Substitutions in a minibinder against a bacterial cyclophilin-like protein

The target is a bacterial cyclophilin-like domain-containing protein.

Target sequence: MNKQLVEIVVNNDINLTAQFEDNVTTKELISRMPFTIKMDNLYSREMCHRYGRGSLPIDNAKNRNYKVGDISYWPPMGSLVILYEQNGEVFEQQPIGHIDSDVSFFSKLGSVDVTFKLKN

Starting binder sequence: MILEFLGVDIEEYERVINSPEYVKFVEKVAEELKEKAEKGEITDEELDEVVTYLPEFIDDIIAELKHMGASINPKLAEAVKKLEELKKANQ

Structure prediction before any mutation:
């Protein structure tokens, strides 16, 4: 079974493709697509949208390393994060997806609108 | 209740805990604590004040500090450990 492709449109300008995992969290996110959220650039590491604790179902959240391009859900603040820089931190992540293309441009952004939609 | 080192007064505290700005307040306190910890400018009394006067926020403040990189920043990790100890003492 192939992973679901998701188009990510940053600031109505940059298009990325992500492969989404298949789990309870991604099913909920996919059911909401297309959606647009504001993401803030935090800690020189991630673009972050905080839905709030308990906002999405989880089934495999644990402390994990990450790779640049990973998309994860951080349960304590219900944060959907795009991880664009490796700083060595380990933190609790429910896996969401991964972007294979270059994401380093996020480091120069502030708060931007990001649209997630299915890519058939 | 006034938290001078964080610039918070009782009216702001009460407004924020019942509002959508809750998350931004958690971020503000965590960033301030991180900066002070890195500069060696934070005292045990100030950490106790955070636990004592921000009880509705303390779990999320601790979580945010860990998310900010406490596992790789020794001064921040020390502040987190002290906050956890003080929180437990207040139970």
């Amino acid at each position: 079974m192939n992973k679901q492709l998701v188009e990510i449109v940053v600031n109505n300008d940059i298009n990325l493709t992500a492969q989404f995992e298949d789990n309870v969290t991604t099913k909920e996110l996919i059911s909401r697509m297309p959606f647009t959220i504001k993401m803030d650039n935090l800690y020189s590491r991630e673009m972050c949208h905080r839905y709030g604790r308990g906002s999405l179902p989880i089934d495999n959240a644990k402390n994990r390393n990450y790779k640049v391009g990973d998309i994860s859900y951080w349960p304590p603040m219900g944060s959907l994060v795009i991880l664009y820089e490796q700083n060595g931190e380990v933190f609790e992540q429910q896996p969401i997806g991964h972007i294979d293309s270059d994401v380093s441009f996020f480091s120069k952004l502030g708060s931007v609108d990001v649209t997630f939609k299915l890519k058939n | 209740m006034i938290l001078e080192f964080l610039g918070v007064d009782i009216e702001e505290y009460e407004r924020v805990i019942n509002s959508p700005e809750y998350v931004k307040f958690v971020e503000k306190v965590a960033e301030e604590l991180k900066e002070k910890a890195e500069k060696g400018e934070i005292t045990d009394e100030e950490l106790d004040e955070v636990v004592t006067y921000l009880p509705e926020f303390i779990d999320d403040i601790i979580a945010e500090l860990k998310h900010m990189g406490a596992s790789i920043n020794p001064k921040l990790a020390e502040a987190v450990k002290k906050l956890e100890e003080l929180k437990k003492a207040n139970q």

All structures and binding outcomes here are computed predictions, not measurements.

Candidate 1 is A63S+S71G. Binder A63 rests against target W74 and P76, and binder S71 hydrogen-bonds to target E89. Predicted affinity falls relative to the starting parent sequence, and no reliable pose emerges. Serine may be too polar for those rings, or the S71 hydroxyl may be missed.

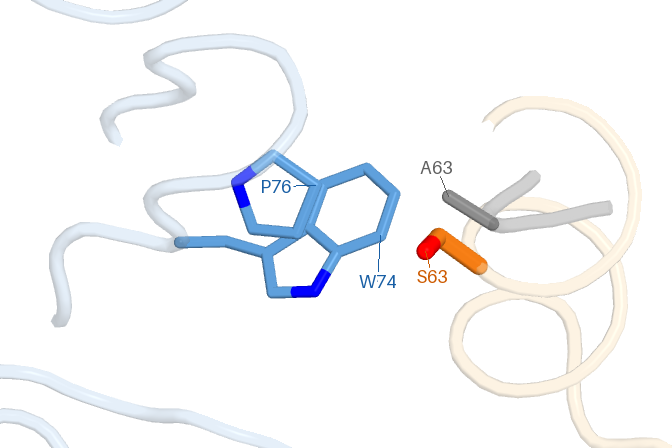
A63S beside target W74 and P76, with the old side chain gray, the new one orange and target residues blue. Dashes in these pictures mark polar contacts in a single prediction; the text follows the consensus of the predictions, so the two can differ.

Candidate 2 is K24R+E27D+G69S. Binder K24 and E27 form salt bridges with target D40 and R50, respectively, while G69 grazes target E89. It comes out behind in the prediction. Both charges are conserved, and without a dependable pose the cause is unclear.

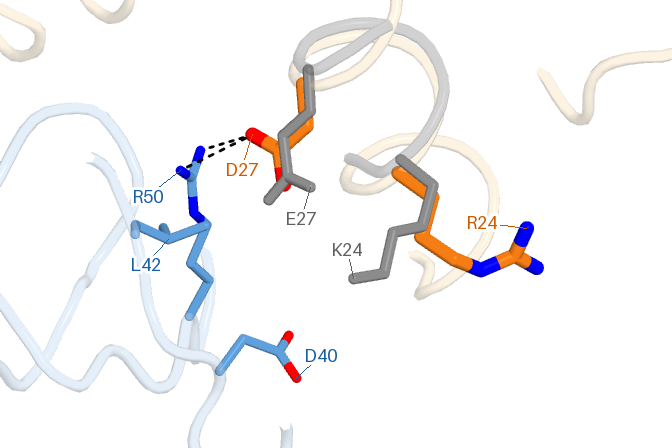
E27D and K24R with target D40, L42 and R50.

Candidate 3 is I10P+E64Q+I72Q. Binder I10 has no lasting contact, E64 hydrogen-bonds to target Y43 and pairs with target R50, and I72 touches target N87. The set is predicted to diminish binding, and the pose is uncertain. Neutralizing E64 or putting proline in a helix could be responsible.

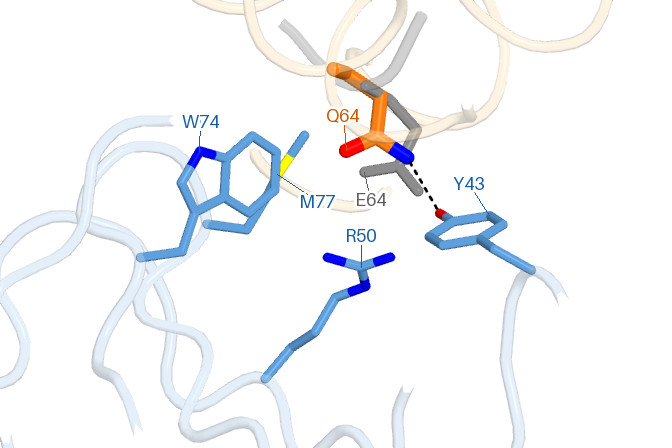
E64Q among target Y43, R50, W74 and M77.

Candidate 4 is K66Y+M68F. Binder K66 only brushes target E89, and M68 lies against target Y43. The pair is predicted to be damaging. No trustworthy pose shows why, though rigid rings may fit less easily than flexible chains.

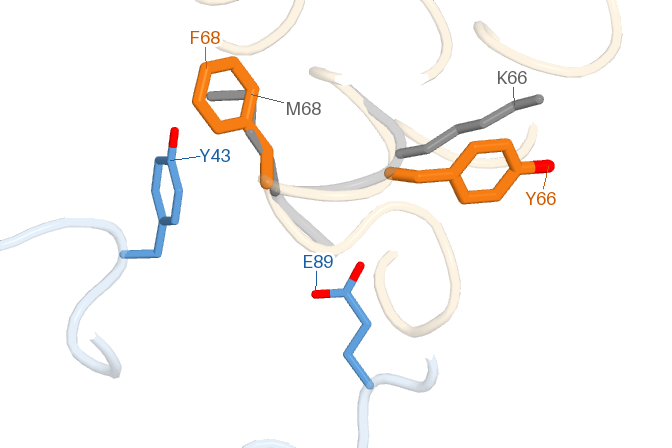
M68F and K66Y near target Y43 and E89.

Candidate 5, M68R+S71P, replaces the methionine on target Y43 and the serine bonded to target E89. Predicted affinity drops, with no settled pose. Proline offers neither a hydroxyl nor a backbone NH, which probably makes it a poor partner for glutamate.

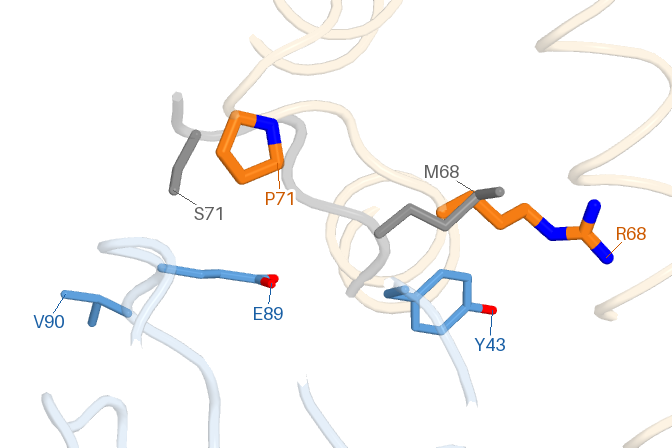
S71P and M68R with target Y43, E89 and V90.

Candidate 6 is D60L+E64F+H67L. Binder D60 and E64 form salt bridges with target R53 and R50. Binder H67 sits among target Y43, E46, W74 and F91, hydrogen-bonding to R45 and E46. The prediction puts it behind, without a clear placement. Hydrophobic side chains likely leave these target charges unpartnered.

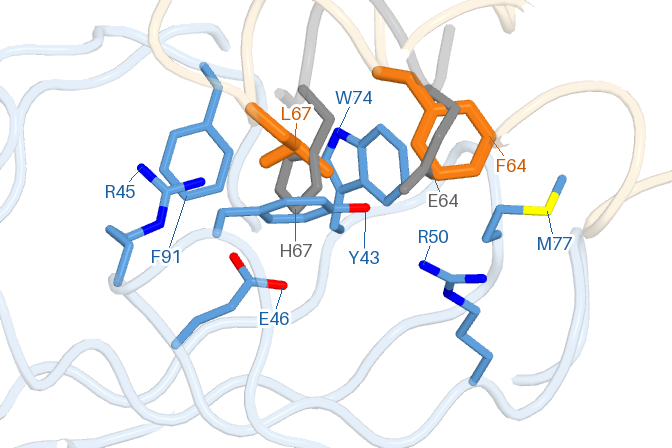
H67L and E64F among target Y43, R45, E46, R50, W74 and F91.

Candidate 7, A63G+K66A, trims the alanine on target W74 and P76 and the lysine near target E89. Binding is predicted to weaken, and the pose is unresolved. Glycine may cost both packing and helix stability.

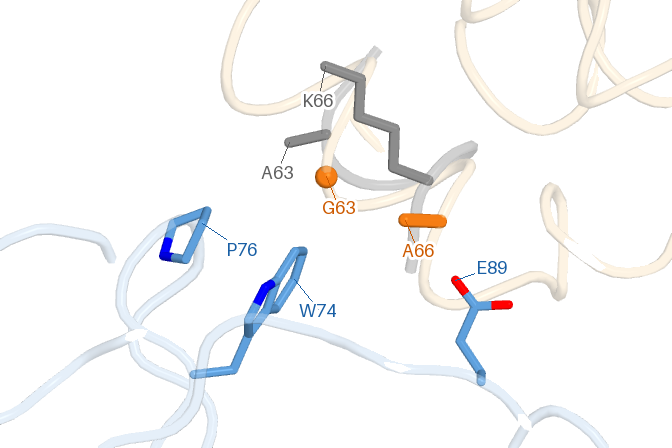
A63G and K66A beside target W74, P76 and E89.

Candidate 8, H67Y+I72Y, changes the histidine among the target's aromatic rings and the loop isoleucine on target N87. It comes out ahead in the prediction and becomes the parent sequence. Binder Y67 keeps the ring contacts, the hydrogen bond to target E46 and the backbone bond to target R45, trading the other R45 bond for packing. Binder Y72 still touches target N87, while K24 loses its salt bridge. The larger ring at 67 may fill the site better, but neither substitution is tested alone here.

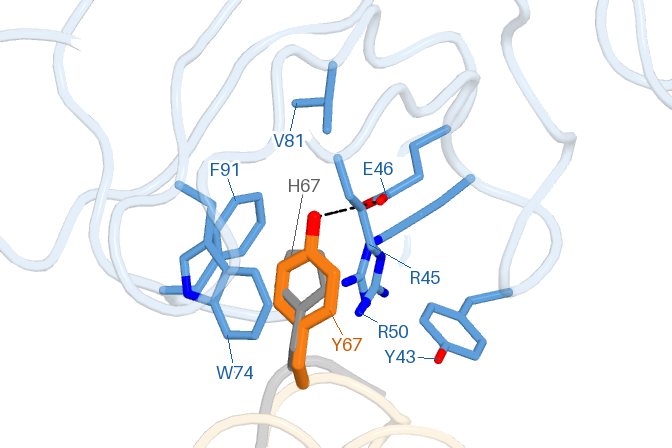
H67Y among target Y43, R45, E46, W74 and F91.

Candidate 9 is E46D+E64K+Y67K. The binder's own E46 has no stable contact, E64 engages target Y43, R50 and W74, and Y67 occupies the aromatic site. Predicted affinity falls sharply, leaving no credible pose. The lysines are plausibly repelled by target R45 and R50.

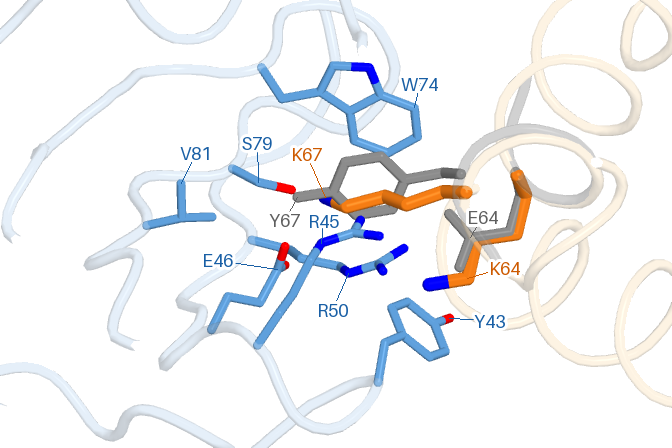
Y67K and E64K laid onto the parent's pose, with target Y43, R45, E46, R50 and W74.

Candidate 10 is E27Q+E31Q+Y72T. Binder E27 pairs with target R50, E31 has no regular partner, and Y72 leans on target N87. The set is predicted to boost binding and is carried forward. Binder T72 lies against target G88 and E89, hydrogen-bonding to E89 through both backbone and side chain, and S71 adds a backbone bond to the same glutamate. Both glutamines merely skim the target, and Y67 stops packing against target R45. A better-anchored loop may outweigh the lost salt bridge.

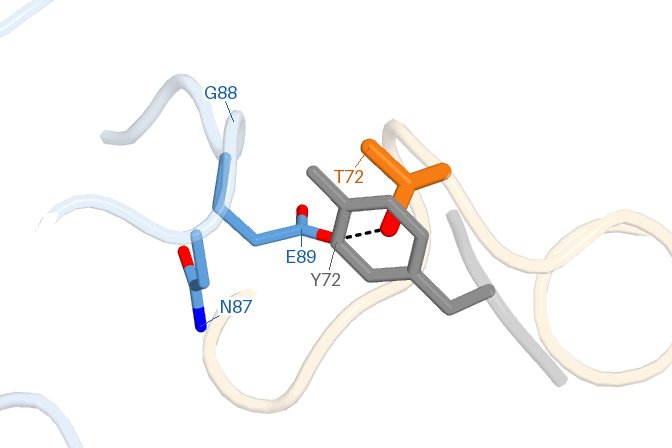
Y72T beside target N87, G88 and E89.

Candidate 11 is V50L+A70G. Binder V50 makes no sustained contact, and A70 lightly touches target E89. Predicted affinity rises greatly, making this the parent sequence. Binder G70 forms a backbone hydrogen bond with target E89, while L50 stays off the interface. Binder V23 gains a backbone bond to target R50 and Q27 bonds to target Y43, though A63 leaves target W74. Glycine may let the loop bend into a better position, but an internal effect of L50 cannot be excluded.

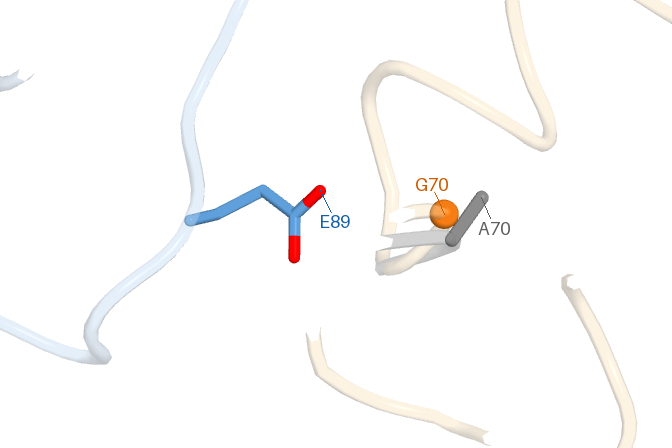
A70G next to target E89.

Candidate 12, K66F+Y67E, alters the lysine bordering target E89 and the tyrosine bonded to target R45 and E46. It is predicted to be severely damaging, and the binder cannot be placed reliably. Glutamate lacks a ring and probably repels target E46.

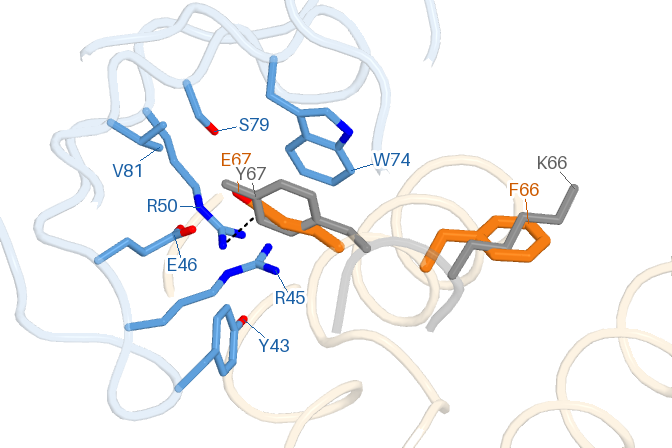
Y67E and K66F with target Y43, R45, E46 and W74.

Candidate 13 is D60N+G70K+T72N. Binder D60 pairs with target R53 and touches target M77, while G70 and T72 bond to target E89. It comes out far behind in the prediction. Binder N60 keeps the packing but not the salt bridge, K70 and N72 make no persistent contact, and S71 loses its backbone bond. The V23 and Q27 hydrogen bonds also go. A new bond from binder Y22 to the target R53 backbone apparently cannot offset the lost charge pair and loop contacts.

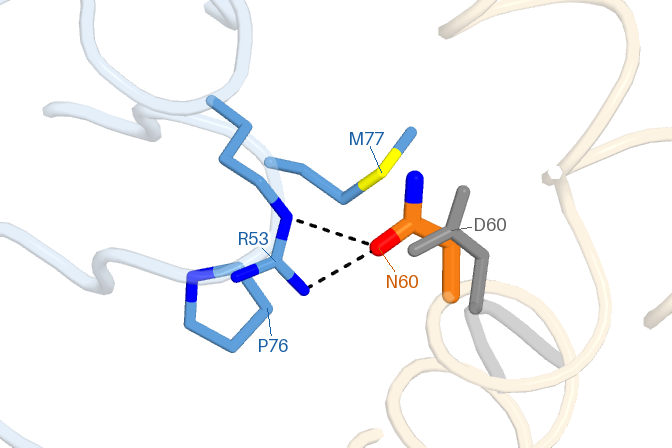
D60N with target R53, P76 and M77.

Candidate 14 is Y22R+M68L. Binder Y22 has no consistent target contact, and M68 rests on target Y43. Predicted affinity falls steeply. Binder L68 still meets that ring, and R22 remains unengaged. Binder V23 loses its bond to target R50, Q27 switches its bond from target Y43 to R50, and S71 gains one to target V90. This suggests a shifted fit, but the contacts do not explain so large a loss.

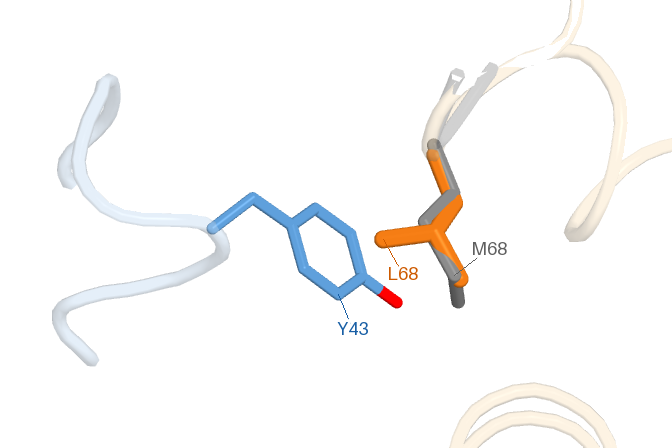
M68L against target Y43.

Candidate 15, Y67H+S71D, restores histidine at the aromatic site and replaces the serine bonded to target E89. The pair is predicted to diminish binding greatly. Binder H67 recovers its original contacts, but D71 bonds to target N63 instead of E89, and binder G70, V23 and Q27 lose their hydrogen bonds. Repulsion between aspartate and target E89 may displace the loop, and the smaller ring may add to the cost.

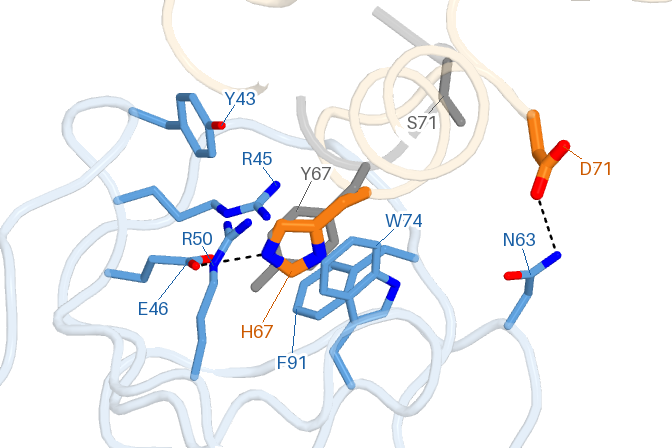
Y67H and S71D with target Y43, R45, E46, N63, W74 and F91.

Candidate 16 is A63W+E64M+Y67I. Binder A63 touches target P76, E64 bonds to target Y43 and R50, and Y67 fills the aromatic site. The prediction leaves it far behind, with no convincing pose. Tryptophan may be too bulky, and the other two side chains cannot reproduce the polar bonds.

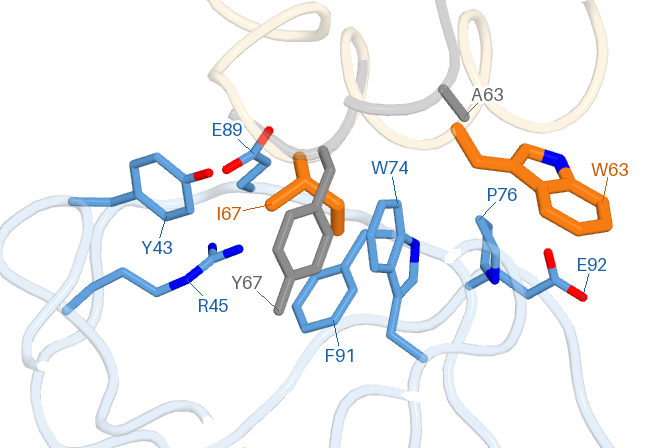
Y67I and A63W among target Y43, R45, W74, P76 and F91.

Candidate 17, K66A+Y67E, replaces the lysine grazing target E89 and the tyrosine against target Y43, W74 and F91. Predicted binding weakens markedly, and the pose is undetermined. A large loss with either alanine or phenylalanine at 66 points to Y67E as the likely cause.

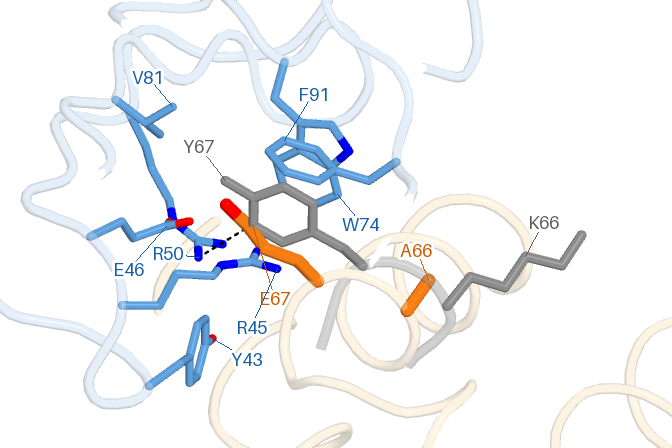
Y67E and K66A with target Y43, R45, E46, W74 and F91.

The best design is candidate 11, which carries E27Q+E31Q+V50L+H67Y+A70G+I72T. It is predicted to bind far better than the start, with a confidently modelled interface.

Final binder sequence: MILEFLGVDIEEYERVINSPEYVKFVQKVAQELKEKAEKGEITDEELDELVTYLPEFIDDIIAELKYMGGSTNPKLAEAVKKLEELKKANQ

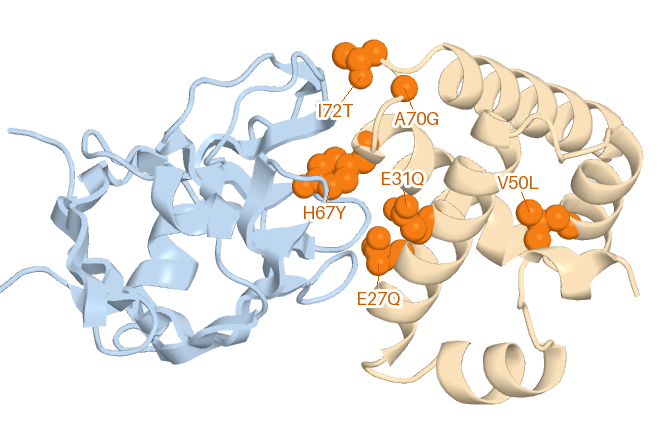
The whole final complex, with the target pale blue, the binder pale orange and side chains that differ from the start as orange spheres.

The predictions favor a hydrogen-bonding ring at binder position 67, preferably tyrosine, set among target Y43, W74 and F91 and reaching target E46. They favor acidic D60 and E64 opposite target R53 and R50, and a loop of small residues, G70, S71 and T72, hydrogen-bonded to target E89. In support, binder V23 and V26 cover target M77, A63 meets target P76, and Q27 and M68 engage target Y43.

They disfavor nonaromatic residues at 67, loss of either acid, lysine at 70, and replacement of A63, M68 or S71. Because every candidate combines substitutions, these preferences for single positions remain inferences.